User: A phenylalanine on a target helix lies against several loops of this antibody Fv. The target is a nucleotidyltransferase family protein from unclassified Sulfuricurvum, possibly a single domain.

Target: MTKSLILNFLQQNKEMIKTKYQVKQIGLFGSYVKGLETDESDIDILVDMPSSFDNYYDLKEFLESSLQKRVDLGLIGTVREHLKEKILSEVEYVR

Starting Fv: VH: QVQLVESGGVVVQPGGSLRLSCAASGFDLDLFGLHWVRQAPGKGLEWVSLILLPPDLTHYSDSVKGRFTISRDNSKNSLYLQMNSLRTEDTALYYCAKGSRFVTFSPGLDAWGQGTLVTVSS VL: QSVLTQPPSASGTPGQRVTISCSGSSAIPGRSDFNWYQHLPGTAPKLLIYSNRRRPSGVPDRFSGSKSGTSASLAISGLQSEDEADYYCAAMGHRKPNVFGGGTKLTVL

Predicted complex (target, then binder):
Amino acid sequence: MTKSLILNFLQQNKEMIKTKYQVKQIGLFGSYVKGLETDESDIDILVDMPSSFDNYYDLKEFLESSLQKRVDLGLIGTVREHLKEKILSEVEYVR
Amino acid sequence: QVQLVESGGVVVQPGGSLRLSCAASGFDLDLFGLHWVRQAPGKGLEWVSLILLPPDLTHYSDSVKGRFTISRDNSKNSLYLQMNSLRTEDTALYYCAKGSRFVTFSPGLDAWGQGTLVTVSS
Amino acid sequence: QSVLTQPPSASGTPGQRVTISCSGSSAIPGRSDFNWYQHLPGTAPKLLIYSNRRRPSGVPDRFSGSKSGTSASLAISGLQSEDEADYYCAAMGHRKPNVFGGGTKLTVL
């Protein structure tokens, strides 16, 4: 599992993800985007989406089953203000 | 030091309403998922509700959905549970609890209050 | 029937190793993390294990957790009298942030 494989997967599924889960943006951050991942690293994904626990859960399950790895799915609105700048500076969104 | 202190538990009649409070200290309320968990007499723990900040994302167990509303007030560093249309099966010790990781829903609950007792009886 | 099934009781003598099982139904996602809580009567529940096997600061290393598929296990080595408590497993269920097992009452003989 690599940065490129994750980003290609997100890109290929972008339109479905946006439509089905009402996601405005989806991107990769954390250890995988920085090339610091280990075999035990969770995939850190950031989304901009409306507040819906069902959609959040369904998206998390879709990502985990598709990538066959644990996904730490973050909502951009829940990110602490001083951590927000750091995360946003490293996140790579798909177009 | 992280602390959670619940209050507001009293005896109420079926069909009544009650608001529980949870005063938080030692952490920033808006960085973690906050939960209500209850324990009926002689029973195990039951998850009740979650709020994750911001935007406020709320979720409820099926047993309380439509009757209970979780909310917060950041200026008071406090969590609330508004309970309406109370039933005898809502009798329980109600805990508030804090998740261990921000931005996720399945963290361990690493801080709990002492609980506040709600008794729903005629 | 509970989504997470635990034996209602367990026992051991001081110094022994005791394990407590937690079996998930099909309602538990296969990648769901398991947490464990110790609950002493009259006190708040305490997180013992999170993310299947990790211990919070202050939890002795004689407490350990493991996971296999949708099942989890808590092991307590070097059993002590203060370990007498109720123990709960928990995991994310289908569209549920937390589902608790029914609890196991551990008696130290």
């Amino acid at each position: 599992m690599t940065k490129s494989l994750i980003l290609n997967f997100l890109q290929q599924n972008k339109e479905m993800i946006k439509t089905k889960y009402q996601v405005k943006q989806i991107g990769l951050f954390g250890s995988y985007v920085k090339g610091l991942e280990t075999d035990e690293s969770d995939i850190d994904i950031l989304v901009d989406m409306p507040s819906s626990f069902d959609n959040y859960y369904d998206l998390k399950e879709f990502l985990e089953s598709s990538l066959q790895k644990r996904v730490d799915l973050g909502l951009i609105g829940t990110v602490r203000e001083h951590l927000k700048e750091k995360i946003l500076s490293e996140v790579e969104y798909v177009r | 030091q992280v602390q959670l202190v619940e209050s507001g538990g009293v005896v109420v009649q079926p069909g009544g309403s009650l608001r529980l409070s949870c005063a938080a200290s030692g952490f920033d309320l808006d960085l973690f998922g906050l939960h209500w968990v209850r324990q009926a007499p002689g029973k195990g723990l039951e998850w009740v509700s979650l709020i994750l900040l911001p935007p406020d994302l709320t979720h409820y167990s099926d047993s309380v959905k439509g009757r209970f509303t979780i909310s917060r007030d950041n200026s008071k560093n406090s969590l609330y549970l508004q309970m309406n249309s109370l039933r005898t099966e809502d009798t329980a010790l109600y805990y508030c609890a804090k998740g261990s990781r921000f931005v996720t829903f399945s963290p361990g609950l690493d801080a709990w209050g002492q609980g506040t007792l709600v008794t729903v009886s005629s | 029937q509970s989504v997470l099934t635990q034996p209602p009781s367990a026992s051991g003598t001081p110094g022994q190793r005791v394990t407590i099982s937690c079996s998930g139904s099909s309602a538990i996602p296969g990648r769901s993390d398991f947490n464990w809580y110790q609950h002493l009567p009259g006190t708040a529940p305490k997180l013992l294990i999170y993310s299947n096997r990790r211990r919070p600061s202050g939890v002795p290393d004689r407490f350990s957790g493991s996971k296999s598929g949708t099942s989890a296990s808590l092991a307590i080595s070097g059993l002590q009298s203060e370990d007498e408590a109720d123990y709960y497993c928990a995991a994310m269920g289908h569209r549920k942030p937390n589902v608790f097992g029914g609890g196991t009452k551990l008696t130290v003989l």

Reply: That is Phe53. Binder residues carry HC (heavy chain) or LC (light chain), numbered sequentially along each; all others are the target's. Every structure here is modelled, and every outcome is computed from those models rather than measured.

User: Is HC His59 to Arg, with LC Gly93 to Ala, bad news for binding?

Reply: Yes, predicted binding falls. HC His59 in CDR-H2 rests against Phe53, and the LC Gly93 backbone in CDR-L3 hydrogen-bonds to Tyr57. The variant has no reliable placement, leaving the cause unclear.

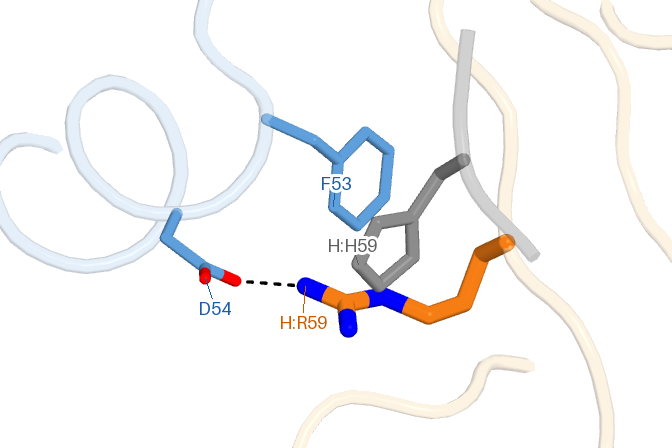
HC His59 to Arg near target Phe53 and Asp54, with old side chain gray, new orange and target blue. Dashes in these pictures mark polar contacts in a single prediction; the discussion ignores those that don't recur across predictions.

User: Does HC Phe105 to Ile damage binding?

Reply: No, predicted binding improves, making this the running best. Both side chains reach Phe53 and Tyr56 from CDR-H3, while HC Leu57 gains contact with Tyr56. The smaller hydrophobic group may fit these rings more comfortably.

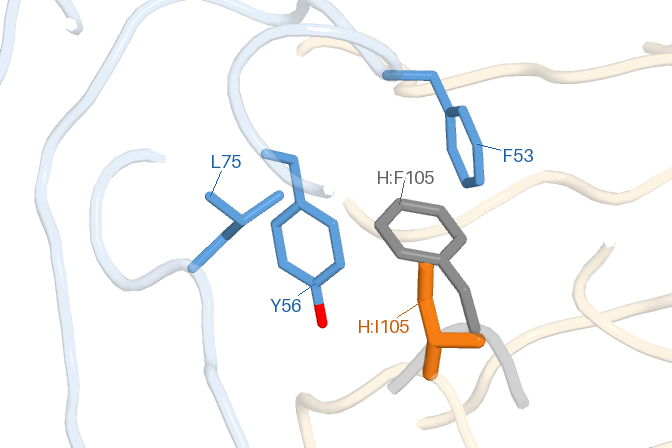
HC Phe105 to Ile with target Phe53, Tyr56 and Leu75.

User: Is HC His59 to Tyr, with HC Pro107 to Tyr, worse than the running best?

Reply: Yes, it is predicted to be worse. HC Tyr59 still meets Phe53. HC Pro107 only grazes Arg70, whereas its replacement hydrogen-bonds to Asp42 and touches Asp72. Lost packing elsewhere, on Tyr56 and Lys60, may outweigh that.

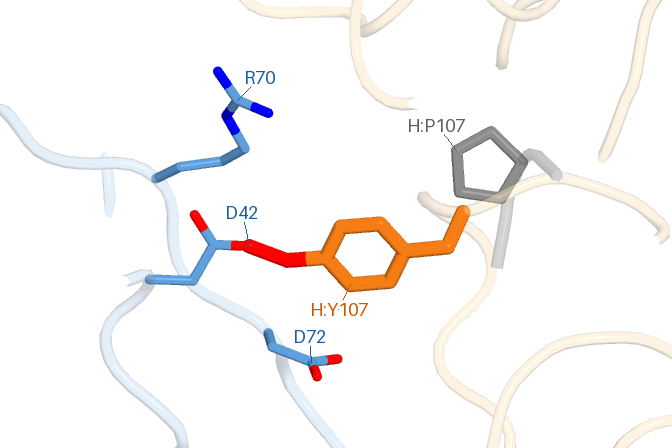
HC Pro107 to Tyr with target Asp42, Arg70 and Asp72.

User: Are HC Leu53 to Gly and LC His94 to Arg bad news?

Reply: No, together they are predicted to help, and both carry forward. HC position 53 skims Thr78 either way. LC His94 brushes Tyr57 and Glu61, the arginine only Tyr57. These faint contacts don't explain the gain.

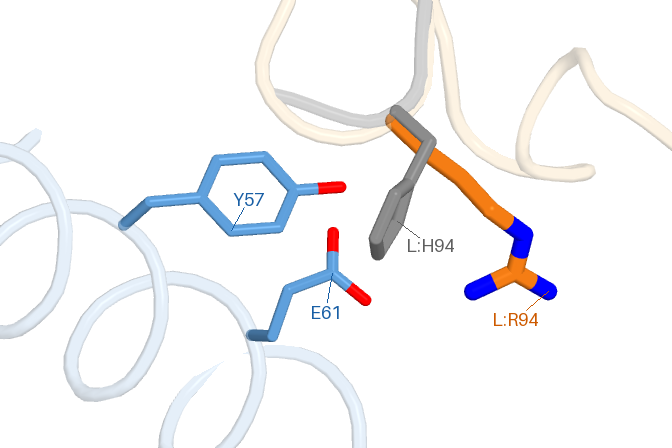
LC His94 to Arg with target Tyr57 and Glu61.

User: Assess whether HC Leu52 to Phe, with LC Gly93 to Leu, damages binding.

Reply: It does; modelled binding suffers. HC position 52 keeps Leu75 but trades Thr78 for Tyr56, and LC position 93 loses its light touch on Tyr57. The HC Pro55 backbone bond to Ser51 also disappears. Either bulkier residue might displace its loop.

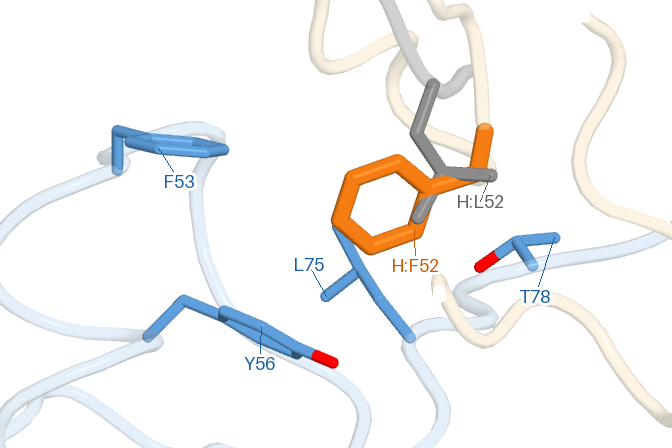
HC Leu52 to Phe with target Phe53, Tyr56, Leu75 and Thr78.

User: Is HC Ile105 to Ser, with LC Pro97 to Arg, worse than the running best?

Reply: Yes, far worse in the prediction, with no dependable pose. Both original residues press against Phe53, and HC Ile105 also against Tyr56. Polar replacements probably suit this aromatic patch poorly, though their effects aren't separated.

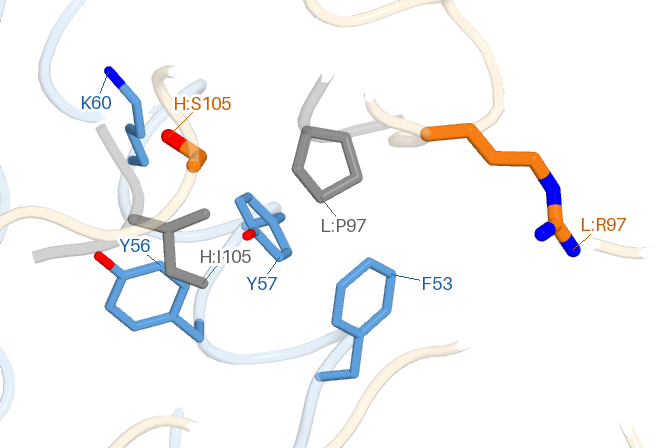
HC Ile105 to Ser and LC Pro97 to Arg with target Phe53, Tyr56, Tyr57 and Lys60.

User: Is LC Arg95 to Gly bad news?

Reply: Yes, predicted binding drops sharply. This CDR-L3 arginine forms salt bridges with Asp54 and Asp58 and lies along Tyr57. Glycine merely grazes Phe53 and Asp54, presumably leaving the helix's acidic face without a partner.

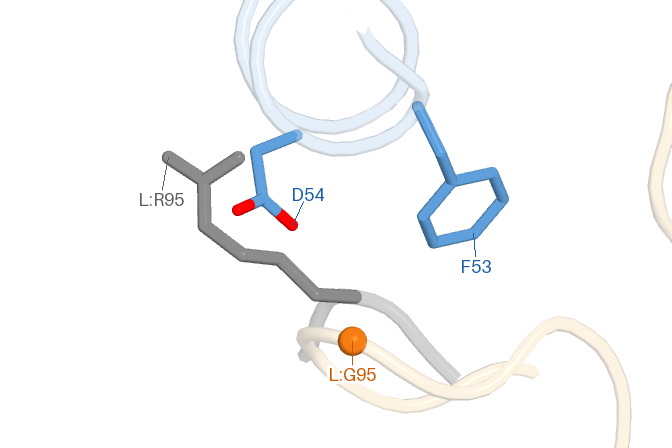
LC Arg95 to Gly with target Phe53 and Asp54, the old binder overlaid on the new pose.

User: Do LC Arg31 to Gly and LC Asp33 to Tyr damage binding?

Reply: They do; expected binding weakens. From CDR-L1, LC Arg31 reaches Glu64 and Lys69 and hydrogen-bonds to Gln68; glycine holds no lasting contact. LC Tyr33 still touches Arg70 but forfeits the salt bridge. Removing a like charge near Asp42 apparently doesn't compensate.

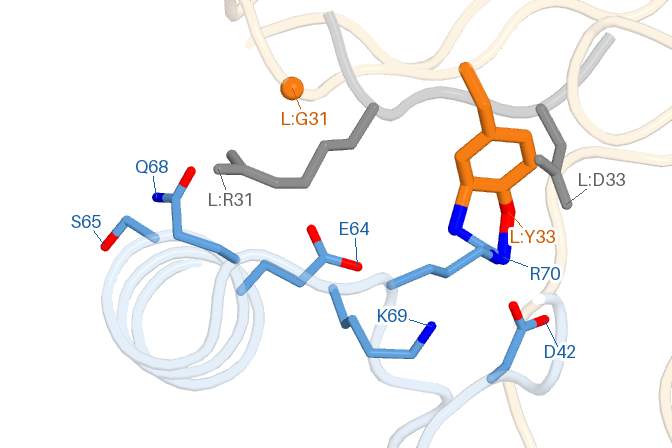
LC Arg31 to Gly and LC Asp33 to Tyr with target Asp42, Glu64, Gln68, Lys69 and Arg70.

User: Is HC Leu57 to Phe, with HC Thr104 to Val, worse than the running best?

Reply: No, it is predicted to be better and becomes the running best. The CDR-H2 ring keeps Phe53 and Tyr56 and adds Pro50, Ser51, Ser52 and Leu75, while the HC Thr58 backbone bonds to Ser51. HC Val104 gives up threonine's hydrogen bond to Asp72 and makes only glancing contacts. Broader packing plausibly drives the gain, but neither substitution appears alone.

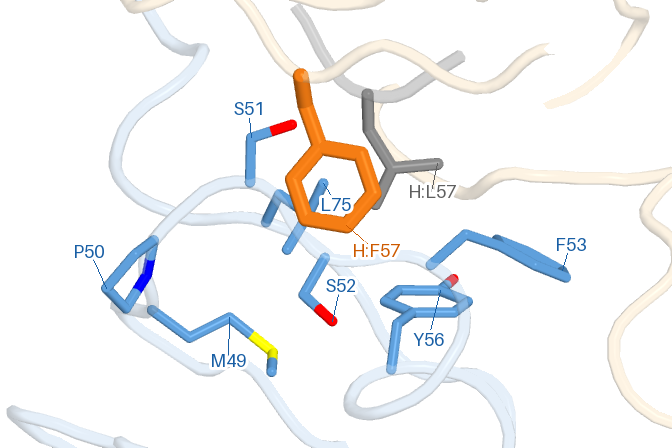
HC Leu57 to Phe with target Pro50, Ser51, Ser52, Phe53, Tyr56 and Leu75.

User: Is LC Arg31 to Asn bad news?

Reply: Yes, the predicted loss is large. Arginine lies against Glu64 and hydrogen-bonds to Gln68 and, through a backbone bond, Arg70. Asparagine only skims the helix from Tyr57 to Glu64, suggesting that length and charge matter here.

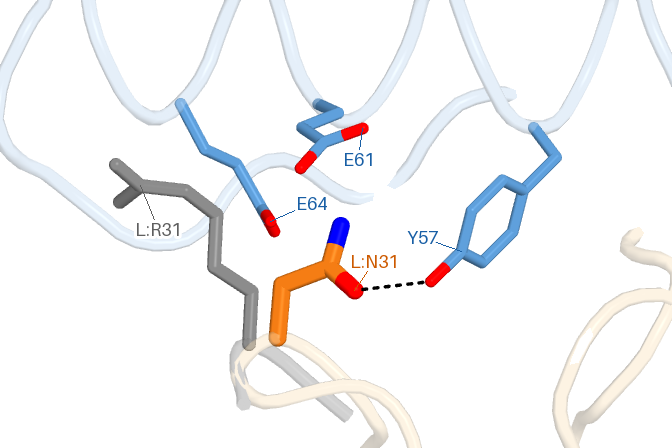
LC Arg31 to Asn with target Tyr57, Glu61 and Glu64, the old binder overlaid on the new pose.

User: Does LC Arg31 to Asn, with LC Gly93 to Ile, damage binding?

Reply: It does, severely, in the model, and no trustworthy pose emerges. LC Gly93 only brushes Tyr57 beforehand. Losing the arginine is already costly, so isoleucine's share is unknown.

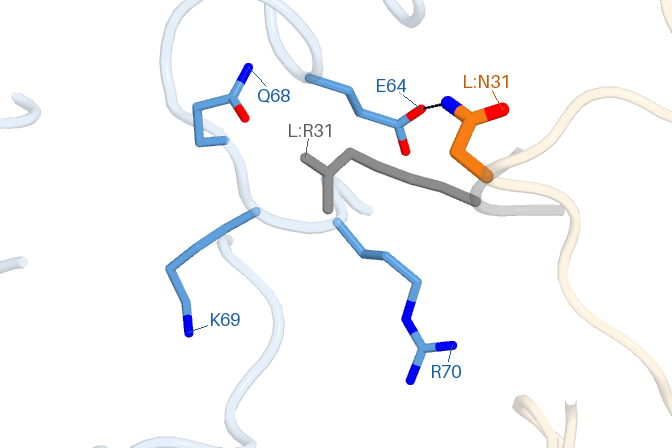
LC Arg31 to Asn with target Glu64, Gln68, Lys69 and Arg70.

User: Is HC Arg101 to Lys, with LC Arg31 to Asn, worse than the running best?

Reply: Yes, much worse by prediction. The CDR-H3 lysine preserves the salt bridge to Asp72, but LC Asn31 meets Glu61 in place of Glu64, Gln68 and Arg70. That change could account for the drop by itself.

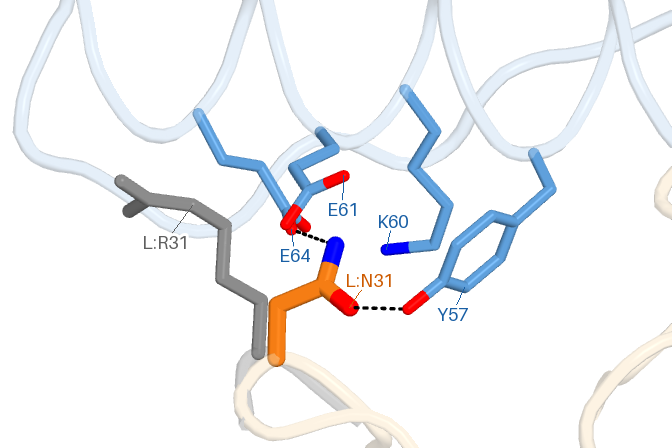
LC Arg31 to Asn with target Tyr57, Lys60, Glu61 and Glu64, the old binder overlaid on the new pose.

User: Are HC Gly53 to Ala and LC Pro97 to Asp bad news?

Reply: Yes, computed binding falls steeply, without a credible pose. HC Gly53 hardly meets Thr78, while LC Pro97 sits against Phe53. A charge beside that ring is the likelier culprit, though this variant cannot settle it.

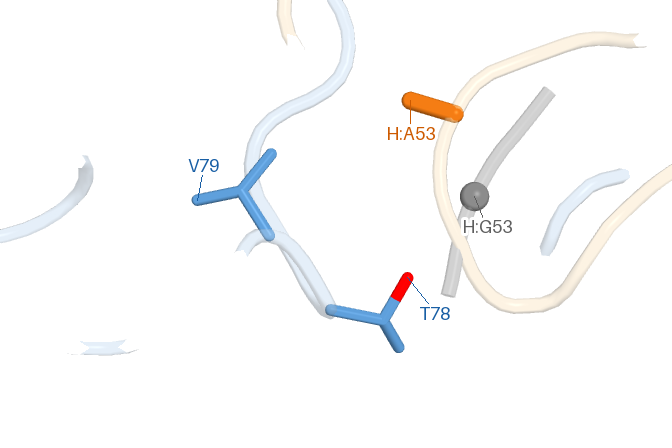
HC Gly53 to Ala with target Thr78 and Val79.

User: Assess whether LC Pro97 to His damages binding.

Reply: It does; predicted binding suffers badly, and the placement is uncertain. Since variants with arginine or aspartate here also fare badly, proline's compact nonpolar contact with Phe53, or its shaping of CDR-L3, seems important.

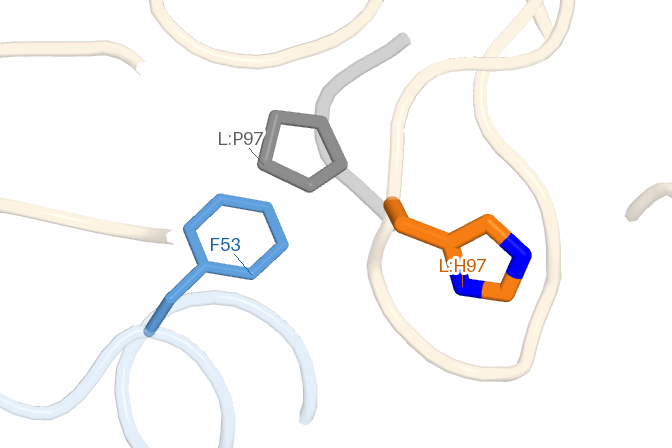
LC Pro97 to His with target Phe53, the variant overlaid on the earlier pose.

User: Is HC Pro54 to Ser worse than the running best?

Reply: No, they are predicted to be comparable, and proline stays. Both form a backbone-to-backbone hydrogen bond with Thr78, which probably makes the side chain less important.

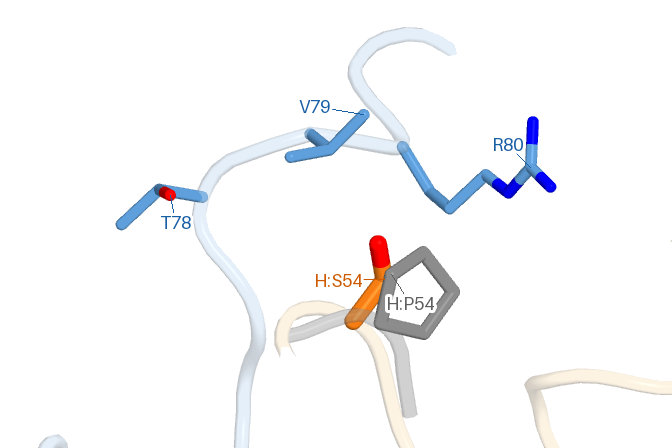
HC Pro54 to Ser with target Thr78, Val79 and Arg80.

User: Which design is best overall?

Reply: It combines HC Leu53 to Gly, Leu57 to Phe, Thr104 to Val and Phe105 to Ile with LC His94 to Arg. It is predicted to bind far better than the start, with a confidently modelled interface where LC Arg94 now forms a salt bridge with Glu61.

Final Fv: VH: QVQLVESGGVVVQPGGSLRLSCAASGFDLDLFGLHWVRQAPGKGLEWVSLILGPPDFTHYSDSVKGRFTISRDNSKNSLYLQMNSLRTEDTALYYCAKGSRFVVISPGLDAWGQGTLVTVSS VL: QSVLTQPPSASGTPGQRVTISCSGSSAIPGRSDFNWYQHLPGTAPKLLIYSNRRRPSGVPDRFSGSKSGTSASLAISGLQSEDEADYYCAAMGRRKPNVFGGGTKLTVL

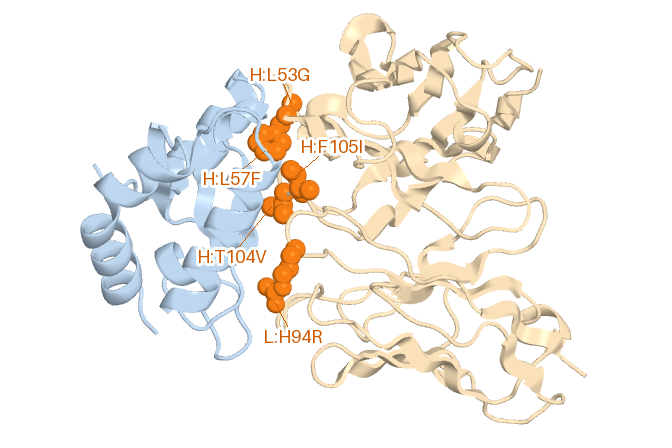
The final complex, target pale blue and binder pale orange, with changed side chains as orange spheres.

User: What does this target want from a binder?

Reply: The predictions favor nonpolar packing around Phe53 and Tyr56: isoleucine at HC 105, proline at LC 97 and probably an aromatic ring at HC 57. Around that patch, they favor arginine at LC 95 for Asp54 and Asp58, and at LC 31 for Glu64 and Gln68. The best model also pairs LC Asp33 with Arg70 and HC Arg101 with Asp72, while HC 54 tolerates serine.

They disfavor shortening LC Arg31 or LC Arg95, and replacing LC Pro97 with polar residues. Variants enlarging LC Gly93 or replacing HC His59 also fare worse, though always alongside another substitution.